A nanobody against a DUF4468 domain-containing protein from Ekhidna

The surface this nanobody covered was almost entirely helical, with tyrosines, methionines and aliphatic side chains set among many lysines and glutamates. It belongs to a DUF4468 domain-containing protein from Ekhidna. All structures and binding outcomes here were computed, and none came from an assay.

Target sequence: MKKAVLMICMIAYFGVVNAQEEITFSDEELTKYATVMVWAEKQKEVMTETYNGWINNDQTLEAARFVKIKSAGGDSLKLQKFEVTDEELVAFEQIQTSYDSMTSSFKEVYIGKIKGDIGAGLYNSLKKELKSNDEIKTRYQAIYEGLKNESATEEEEESEE

Starting nanobody (VHH, 126 residues): QVQLVESGGGLVQPGGSLRLSCVASGFRFITFSLFDMGWFRQAPGKEREGLSRIESDDDGRTSYSDSVKGRFTISRDNAKNTVYLQMNSLKPEDTAVYYCARLRPSGLSPYEAEYWGQGTQVTVSS

Predicted complex (target, then binder):
């Protein structure tokens, strides 16, 4: 045990890989992370389209009026100043409740994918390195864009069916 | 009709402070609160450089490049679709056009902006 510890220290002292934190990731590990992130990007796009659809299809509020009411941020004085009616508030709140439910469901699924598909340890390590390590960023981005292009192609084929 | 509009730039002496604002407007930004936002800058003859990122999470986690860490602070107000950059202890090398951007969701580097603002000039000179 003492000799093994000393040998590890000596190897680490002279080895190229002991320069600092020896953080590396396989393409498989990067792909696990990227797969979840591509999925998350697509889901945020879908949620935006769905929310826009609710706003545009609402028969009480025009989109510009909705945006104005949203800008009040729930401040009752601003809502009063904007002369927001009870009917408008009901329509606005119904859309916002649906949006909150949708985004909460997304967050629950997203956390589940992080834990189940990536694993907490790999997720945390990669998130840290992706902010600061240019070599890992470049490899990751190539994988990410490749997966994103595959996802877009599959959607076009399904839509045409 | 996608618009990110920066403001608050100008001429300031070394050691001074500025606060930049970036307002997101238009239909694409109605889900502003779902997206990470970032600040970037580009000095004459240099590549655009990522400075700071603020995550969309409830915690609003922030990150900074080494060149601005400790001097710059990013924040956001989702009710106003606005992101801010407080810049303190300004140096002549901070002179640049400053851009805000909406970032691609999670896990991407500061280089992964998908929508850019038009920029605001910051000049730090005696």
């Amino acid at each position: 045990m003492k000799k093994a510890v000393l040998m590890i220290c000596m190897i680490a002292y002279f080895g190229v890989v002991n320069a600092q934190e020896e953080i590396t990731f396989s393409d498989e590990e990067l792909t696990k992370y990227a797969t979840v992130m591509v999925w998350a990007e697509k889901q945020k796009e879908v949620m935006t389209e769905t929310y826009n659809g609710w706003i545009n299809n609402d028969q009480t509020l025009e989109a510009a009026r909705f945006v104005k009411i949203k800008s009040a941020g729930g401040d009752s004085l601003k809502l009063q100043k904007f002369e927001v009616t009870d009917e408008e508030l009901v329509a606005f709140e119904q859309i916002q409740t649906s949006y909150d439910s949708m985004t909460s469901s997304f967050k629950e699924v997203y956390i589940g994918k992080i834990k189940g598909d990536i694993g907490a340890g790999l997720y945390n390590s990669l998130k840290k390195e992706l902010k600061s390590n240019d070599e890992i960023k470049t490899r990751y981005q190539a994988i990410y864009e490749g997966l994103k292009n595959e996802s877009a192609t599959e959607e076009e084929e399904e839509s045409e069916e | 009709q996608v618009q990110l509009v920066e403001s608050g730039g100008g001429l300031v002496q070394p050691g001074g402070s500025l606060r930049l604002s970036c307002v997101a407007s238009g239909f694409r930004f109605i889900t502003f609160s779902l997206f990470d936002m970032g600040w970037f800058r580009q000095a004459p003859g240099k590549e655009r450089e990522g400075l700071s990122r603020i995550e969309s999470d409830d915690d609003g986690r922030t990150s900074y490049s080494d060149s601005v860490k400790g001097r710059f602070t990013i924040s956001r107000d989702n009710a106003k679709n606005t992101v801010y950059l407080q810049m303190n202890s300004l140096k002549p090398e901070d002179t640049a056009v400053y851009y805000c951007a909406r970032l691609r969701p999670s896990g991407l580097s500061p280089y992964e902006a998908e929508y850019w603002g038009q920029g605001t000039q910051v000049t730090v000179s005696s």

Numbering runs sequentially along each chain and follows no antibody scheme. Each candidate was made from the best design so far, the current lead, and compared with it.

The first candidate carried S33→D in CDR1. The starting design had no reliable pose, so the serine had no contacts to assign. For S33→D, predicted binding to the target was much higher, and this became the current lead. D33 hydrogen bonded to target Y99 and rested against it. A carboxylate is a good acceptor for a tyrosine hydroxyl, which may have helped fix the loop in place.

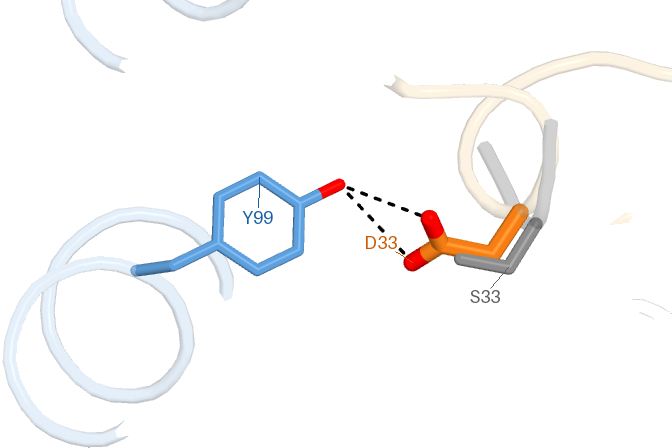
S33→D beside target Y99, with the old side chain in gray, the new one in orange and target residues in blue. Throughout, dashed lines are the polar contacts of just the one model drawn; the description keeps to bonds found in a majority of the models.

Next came L34→N in CDR1. The leucine lay against target K44, M47 and T103, with a backbone hydrogen bond to K44. When it came to this mutation, modelled binding got far worse. The nanobody could no longer be placed reliably. Asparagine is close to leucine in size, but its polar amide was probably a poor match for methionine and the hydrocarbon stem of lysine.

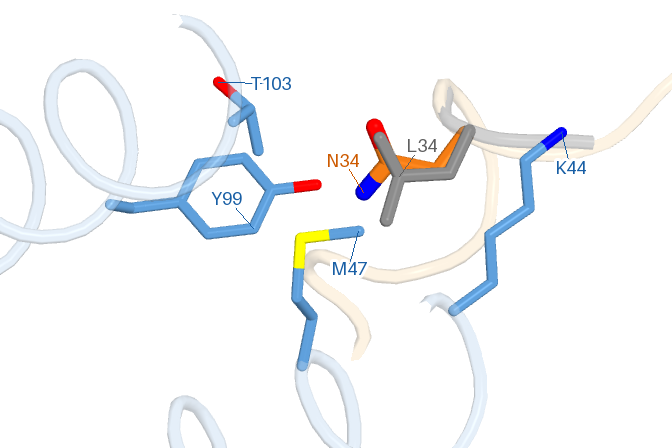
L34→N laid onto the earlier design's pose, with target K44, M47, Y99 and T103.

In CDR3, P105→L replaced a proline that touched target E41. With this on the binder, predicted binding was down against the current lead. The leucine reached both E41 and K44, but binder F35 lost its contact with K44, and binder R104 lost its salt bridge to target E145. Proline's rigid ring may have held the loop in a shape that suited those contacts.

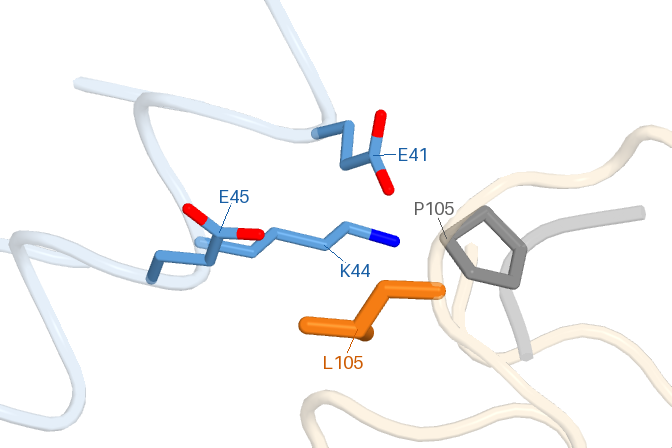
P105→L with target E41, K44 and E45, the old binder laid onto the new pose.

I30→S changed a CDR1 isoleucine that nestled against target Y51 and I55. For I30→S, computed binding was much lower. No dependable pose remained, likely because a small hydroxyl side chain could not cover that hydrophobic patch.

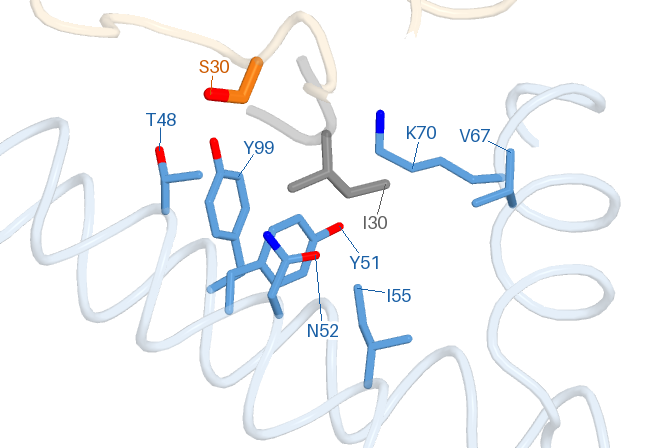
I30→S laid onto the earlier design's pose, with target residues including Y51, I55 and V67.

I30→V altered the same contact with target Y51 and I55. Here, predicted binding stayed about where it was, and the current lead kept I30. Valine touched target Y51 and N52 but no longer I55, while binder P110 picked up target K131. A branched hydrocarbon one carbon smaller was apparently enough.

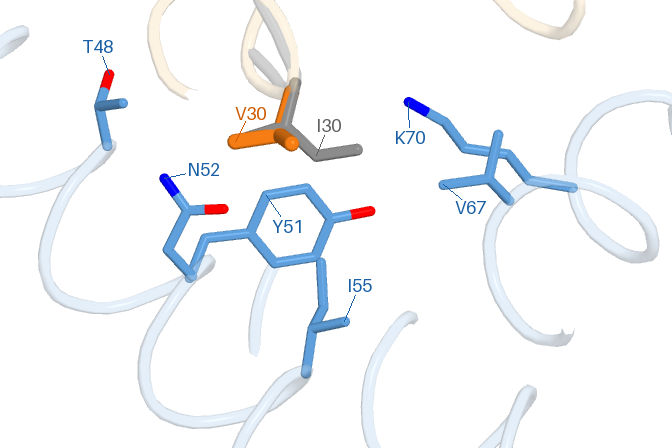
I30→V among target T48, Y51, N52, I55, V67 and K70.

D33→P replaced the aspartate that hydrogen bonded to target Y99. Proline on the binder sent modelled binding far below that of the current lead. The complex had no trustworthy pose. Proline offers no side-chain hydrogen bond and restricts the backbone, and either could have been responsible.

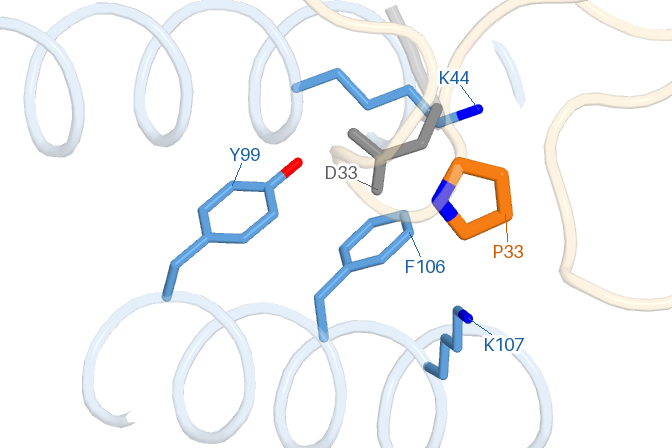
D33→P laid onto the earlier design's pose, with target K44, Y99, F106 and K107.

L34→W put an aromatic residue where leucine met target K44, M47 and T103. For L34→W, expected binding was much lower. The nanobody had no well-defined placement. Taken with the asparagine result, this suggested that the site needed a nonpolar group of about leucine's size and shape.

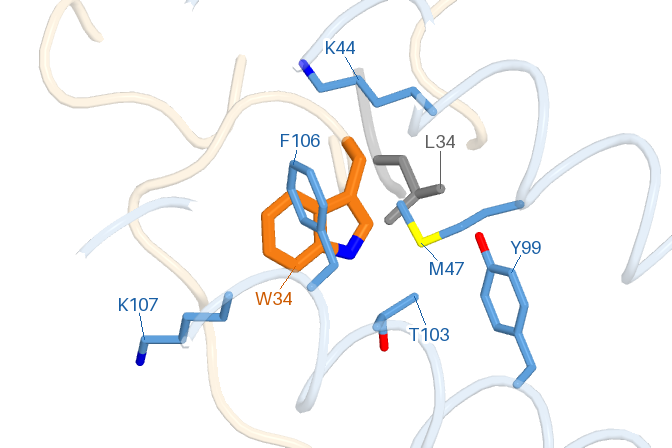
L34→W with target K44, M47, Y99, T103, F106 and K107.

E114→D shortened a CDR3 acid that sat near another negative charge, target E41. With this mutation, predicted binding got better, and S33→D/E114→D became the current lead. D114 was still close to E41, so the contacts did not explain the gain. The shorter side chain may simply have placed its charge more suitably.

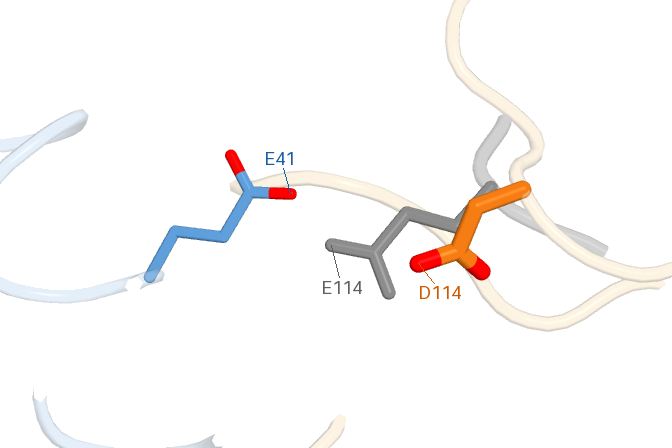
E114→D beside target E41.

Y111→H swapped the CDR3 ring that leaned on target Q141. Histidine on the binder left computed binding roughly flat against the current lead, so Y111 stayed. H111 kept the contact and added a backbone hydrogen bond to Q141. Either ring seemed able to supply the surface needed there.

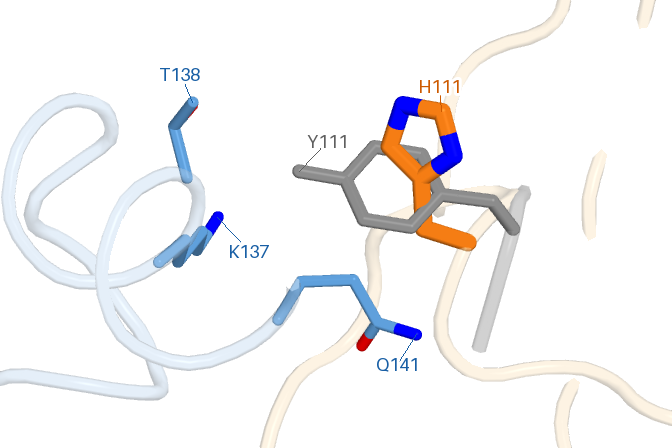
Y111→H with target K137, T138 and Q141.

F35→N changed a CDR1 phenylalanine that lay against target K44. For F35→N, predicted binding was lower. The asparagine made no consistent target contact, and the pose moved. Binder F27 traded its contacts with target N52 for V67, binder I30 reached target K70, and binder S56 hydrogen bonded to K44. Binder K80 also moved away from target K78. These changes apparently did not make up for losing a ring against the lysine.

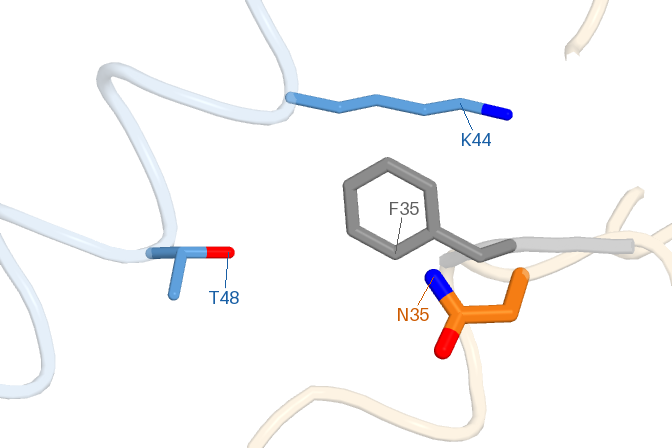
F35→N with target K44 and T48.

R104→Y replaced a CDR3 arginine that formed salt bridges with target E41 and E145 while sitting near the positive K148. When it came to tyrosine here, modelled binding got far worse. No reliable pose emerged. A neutral ring cannot form salt bridges, which probably mattered more than any repulsion from K148.

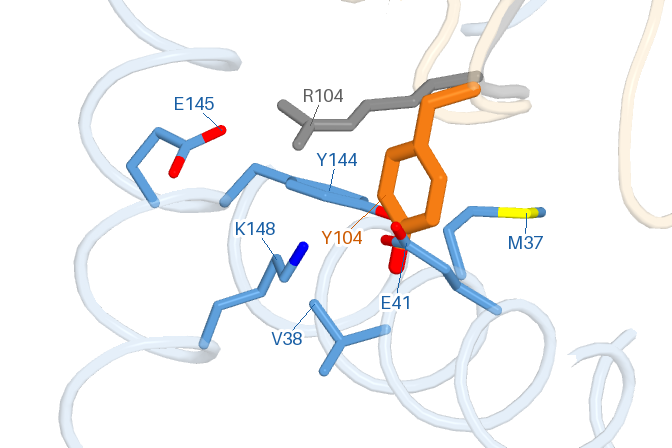
R104→Y laid onto the earlier design's pose, with target residues including E41, Y144, E145 and K148.

D114→N turned the acid near target E41 into an amide. With this on the binder, predicted binding was sharply down against the current lead. Yet N114 hydrogen bonded to E41, binder G107 gained a backbone hydrogen bond to target Y33, and binder L108 met target Y140. Binder P105 moved from target M37 to E41, and binder Y111 lost target Q141. These contacts did not account for so large a drop. One possibility is that the negative charge helped organize CDR3 itself.

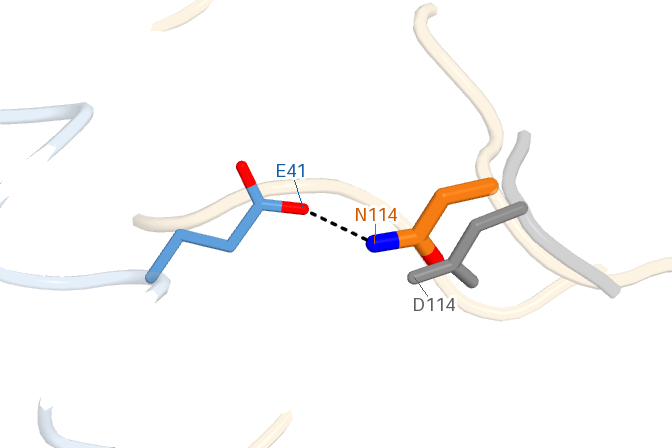
D114→N beside target E41.

D33→F placed a phenyl ring where aspartate touched and hydrogen bonded to target Y99. For D33→F, computed binding was much lower. The nanobody had no dependable position on the target. Serine, proline and phenylalanine all fell well short of aspartate, suggesting that the site favored a carboxylate partner for Y99.

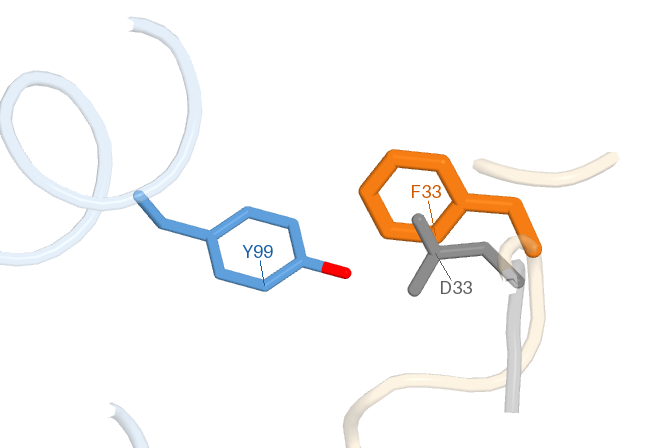
D33→F beside target Y99.

I30→K substituted lysine for the isoleucine resting on target Y51 and I55. With lysine here, expected binding got far worse. No convincing pose was found. As with serine, a polar group probably suited the patch poorly, and nearby target K70 may have added repulsion.

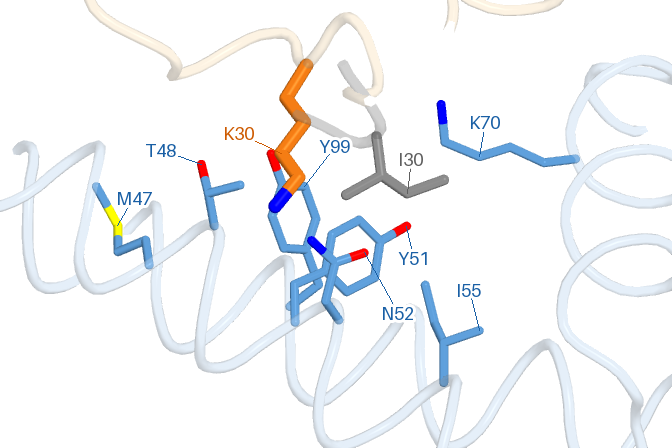
I30→K laid onto the earlier design's pose, with target residues including Y51, I55 and K70.

F27→A trimmed a CDR1 phenylalanine that touched target N52 and made a backbone hydrogen bond to it. Alanine on the binder brought predicted binding up against the current lead, and the mutation was carried forward. A27 kept the hydrogen bond, binder framework residue N78 gained a backbone hydrogen bond to target K70, and binder S109 met target K137. Removing the ring may have let the nanobody settle more closely.

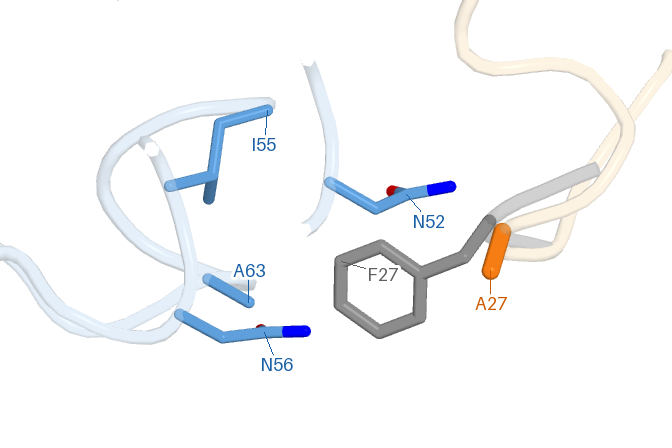
F27→A with target N52, I55, N56 and A63.

F35→M exchanged the ring against target K44 for a flexible nonpolar chain. For F35→M, modelled binding was lower. Methionine held no stable target contact, and the pose shifted. Binder T31 and L108 reached target Y51 and Q141 respectively, and binder S56 hydrogen bonded to K44. Meanwhile, the backbone hydrogen bonds of binder A27 and N78 disappeared, and binder L34 lost target T103. Since asparagine also fell short, the flat ring probably mattered beyond its hydrophobicity.

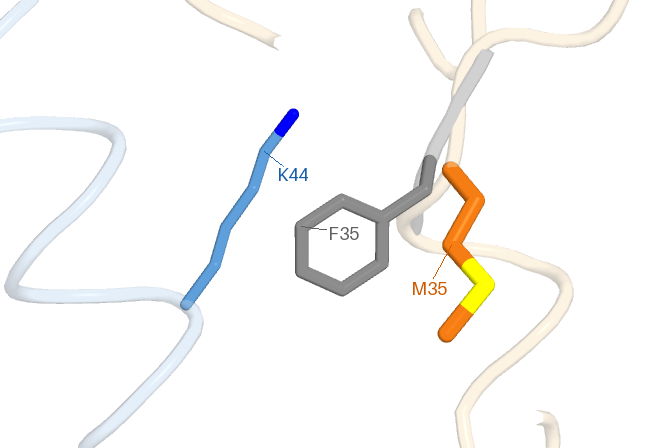
F35→M beside target K44.

The best design overall was F27→A/S33→D/E114→D, which had a confidently modelled interface and far better predicted binding than the start.

Final sequence: QVQLVESGGGLVQPGGSLRLSCVASGARFITFDLFDMGWFRQAPGKEREGLSRIESDDDGRTSYSDSVKGRFTISRDNAKNTVYLQMNSLKPEDTAVYYCARLRPSGLSPYEADYWGQGTQVTVSS

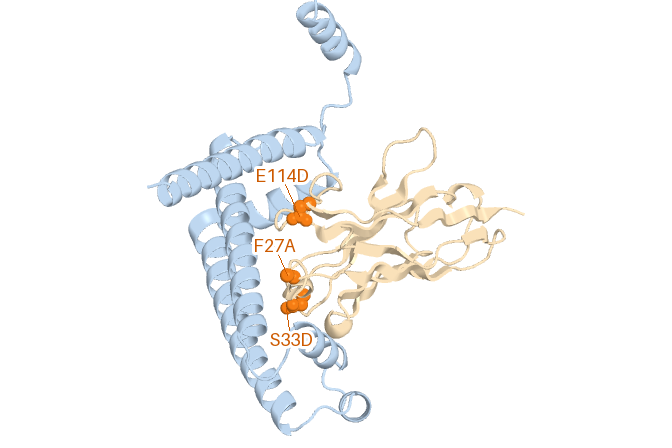
The whole final complex, with the target in pale blue, the binder in pale orange and the side chains of F27→A/S33→D/E114→D as orange spheres.

For this target, the predictions favored an interface carried by CDR1 and CDR3. In CDR1, they preferred aspartate at 33 facing target Y99, isoleucine or valine at 30 against target Y51, leucine at 34 among target K44, M47 and T103, and phenylalanine at 35 against K44. At 27, alanine did better than a bulky ring and kept the backbone hydrogen bond to target N52. In CDR3, they favored arginine at 104 paired with target E145, proline at 105 against target E41, and aspartate at 114, while 111 accepted tyrosine or histidine against target Q141.

The predictions argued against serine or lysine at 30, against giving up the acid at 33, and against a polar or oversized residue at 34. They also disfavored losing the ring at 35, the arginine at 104 or the proline at 105. At 114, the short acid was preferred even beside target E41, so an apparent charge clash is worth testing before it is designed away.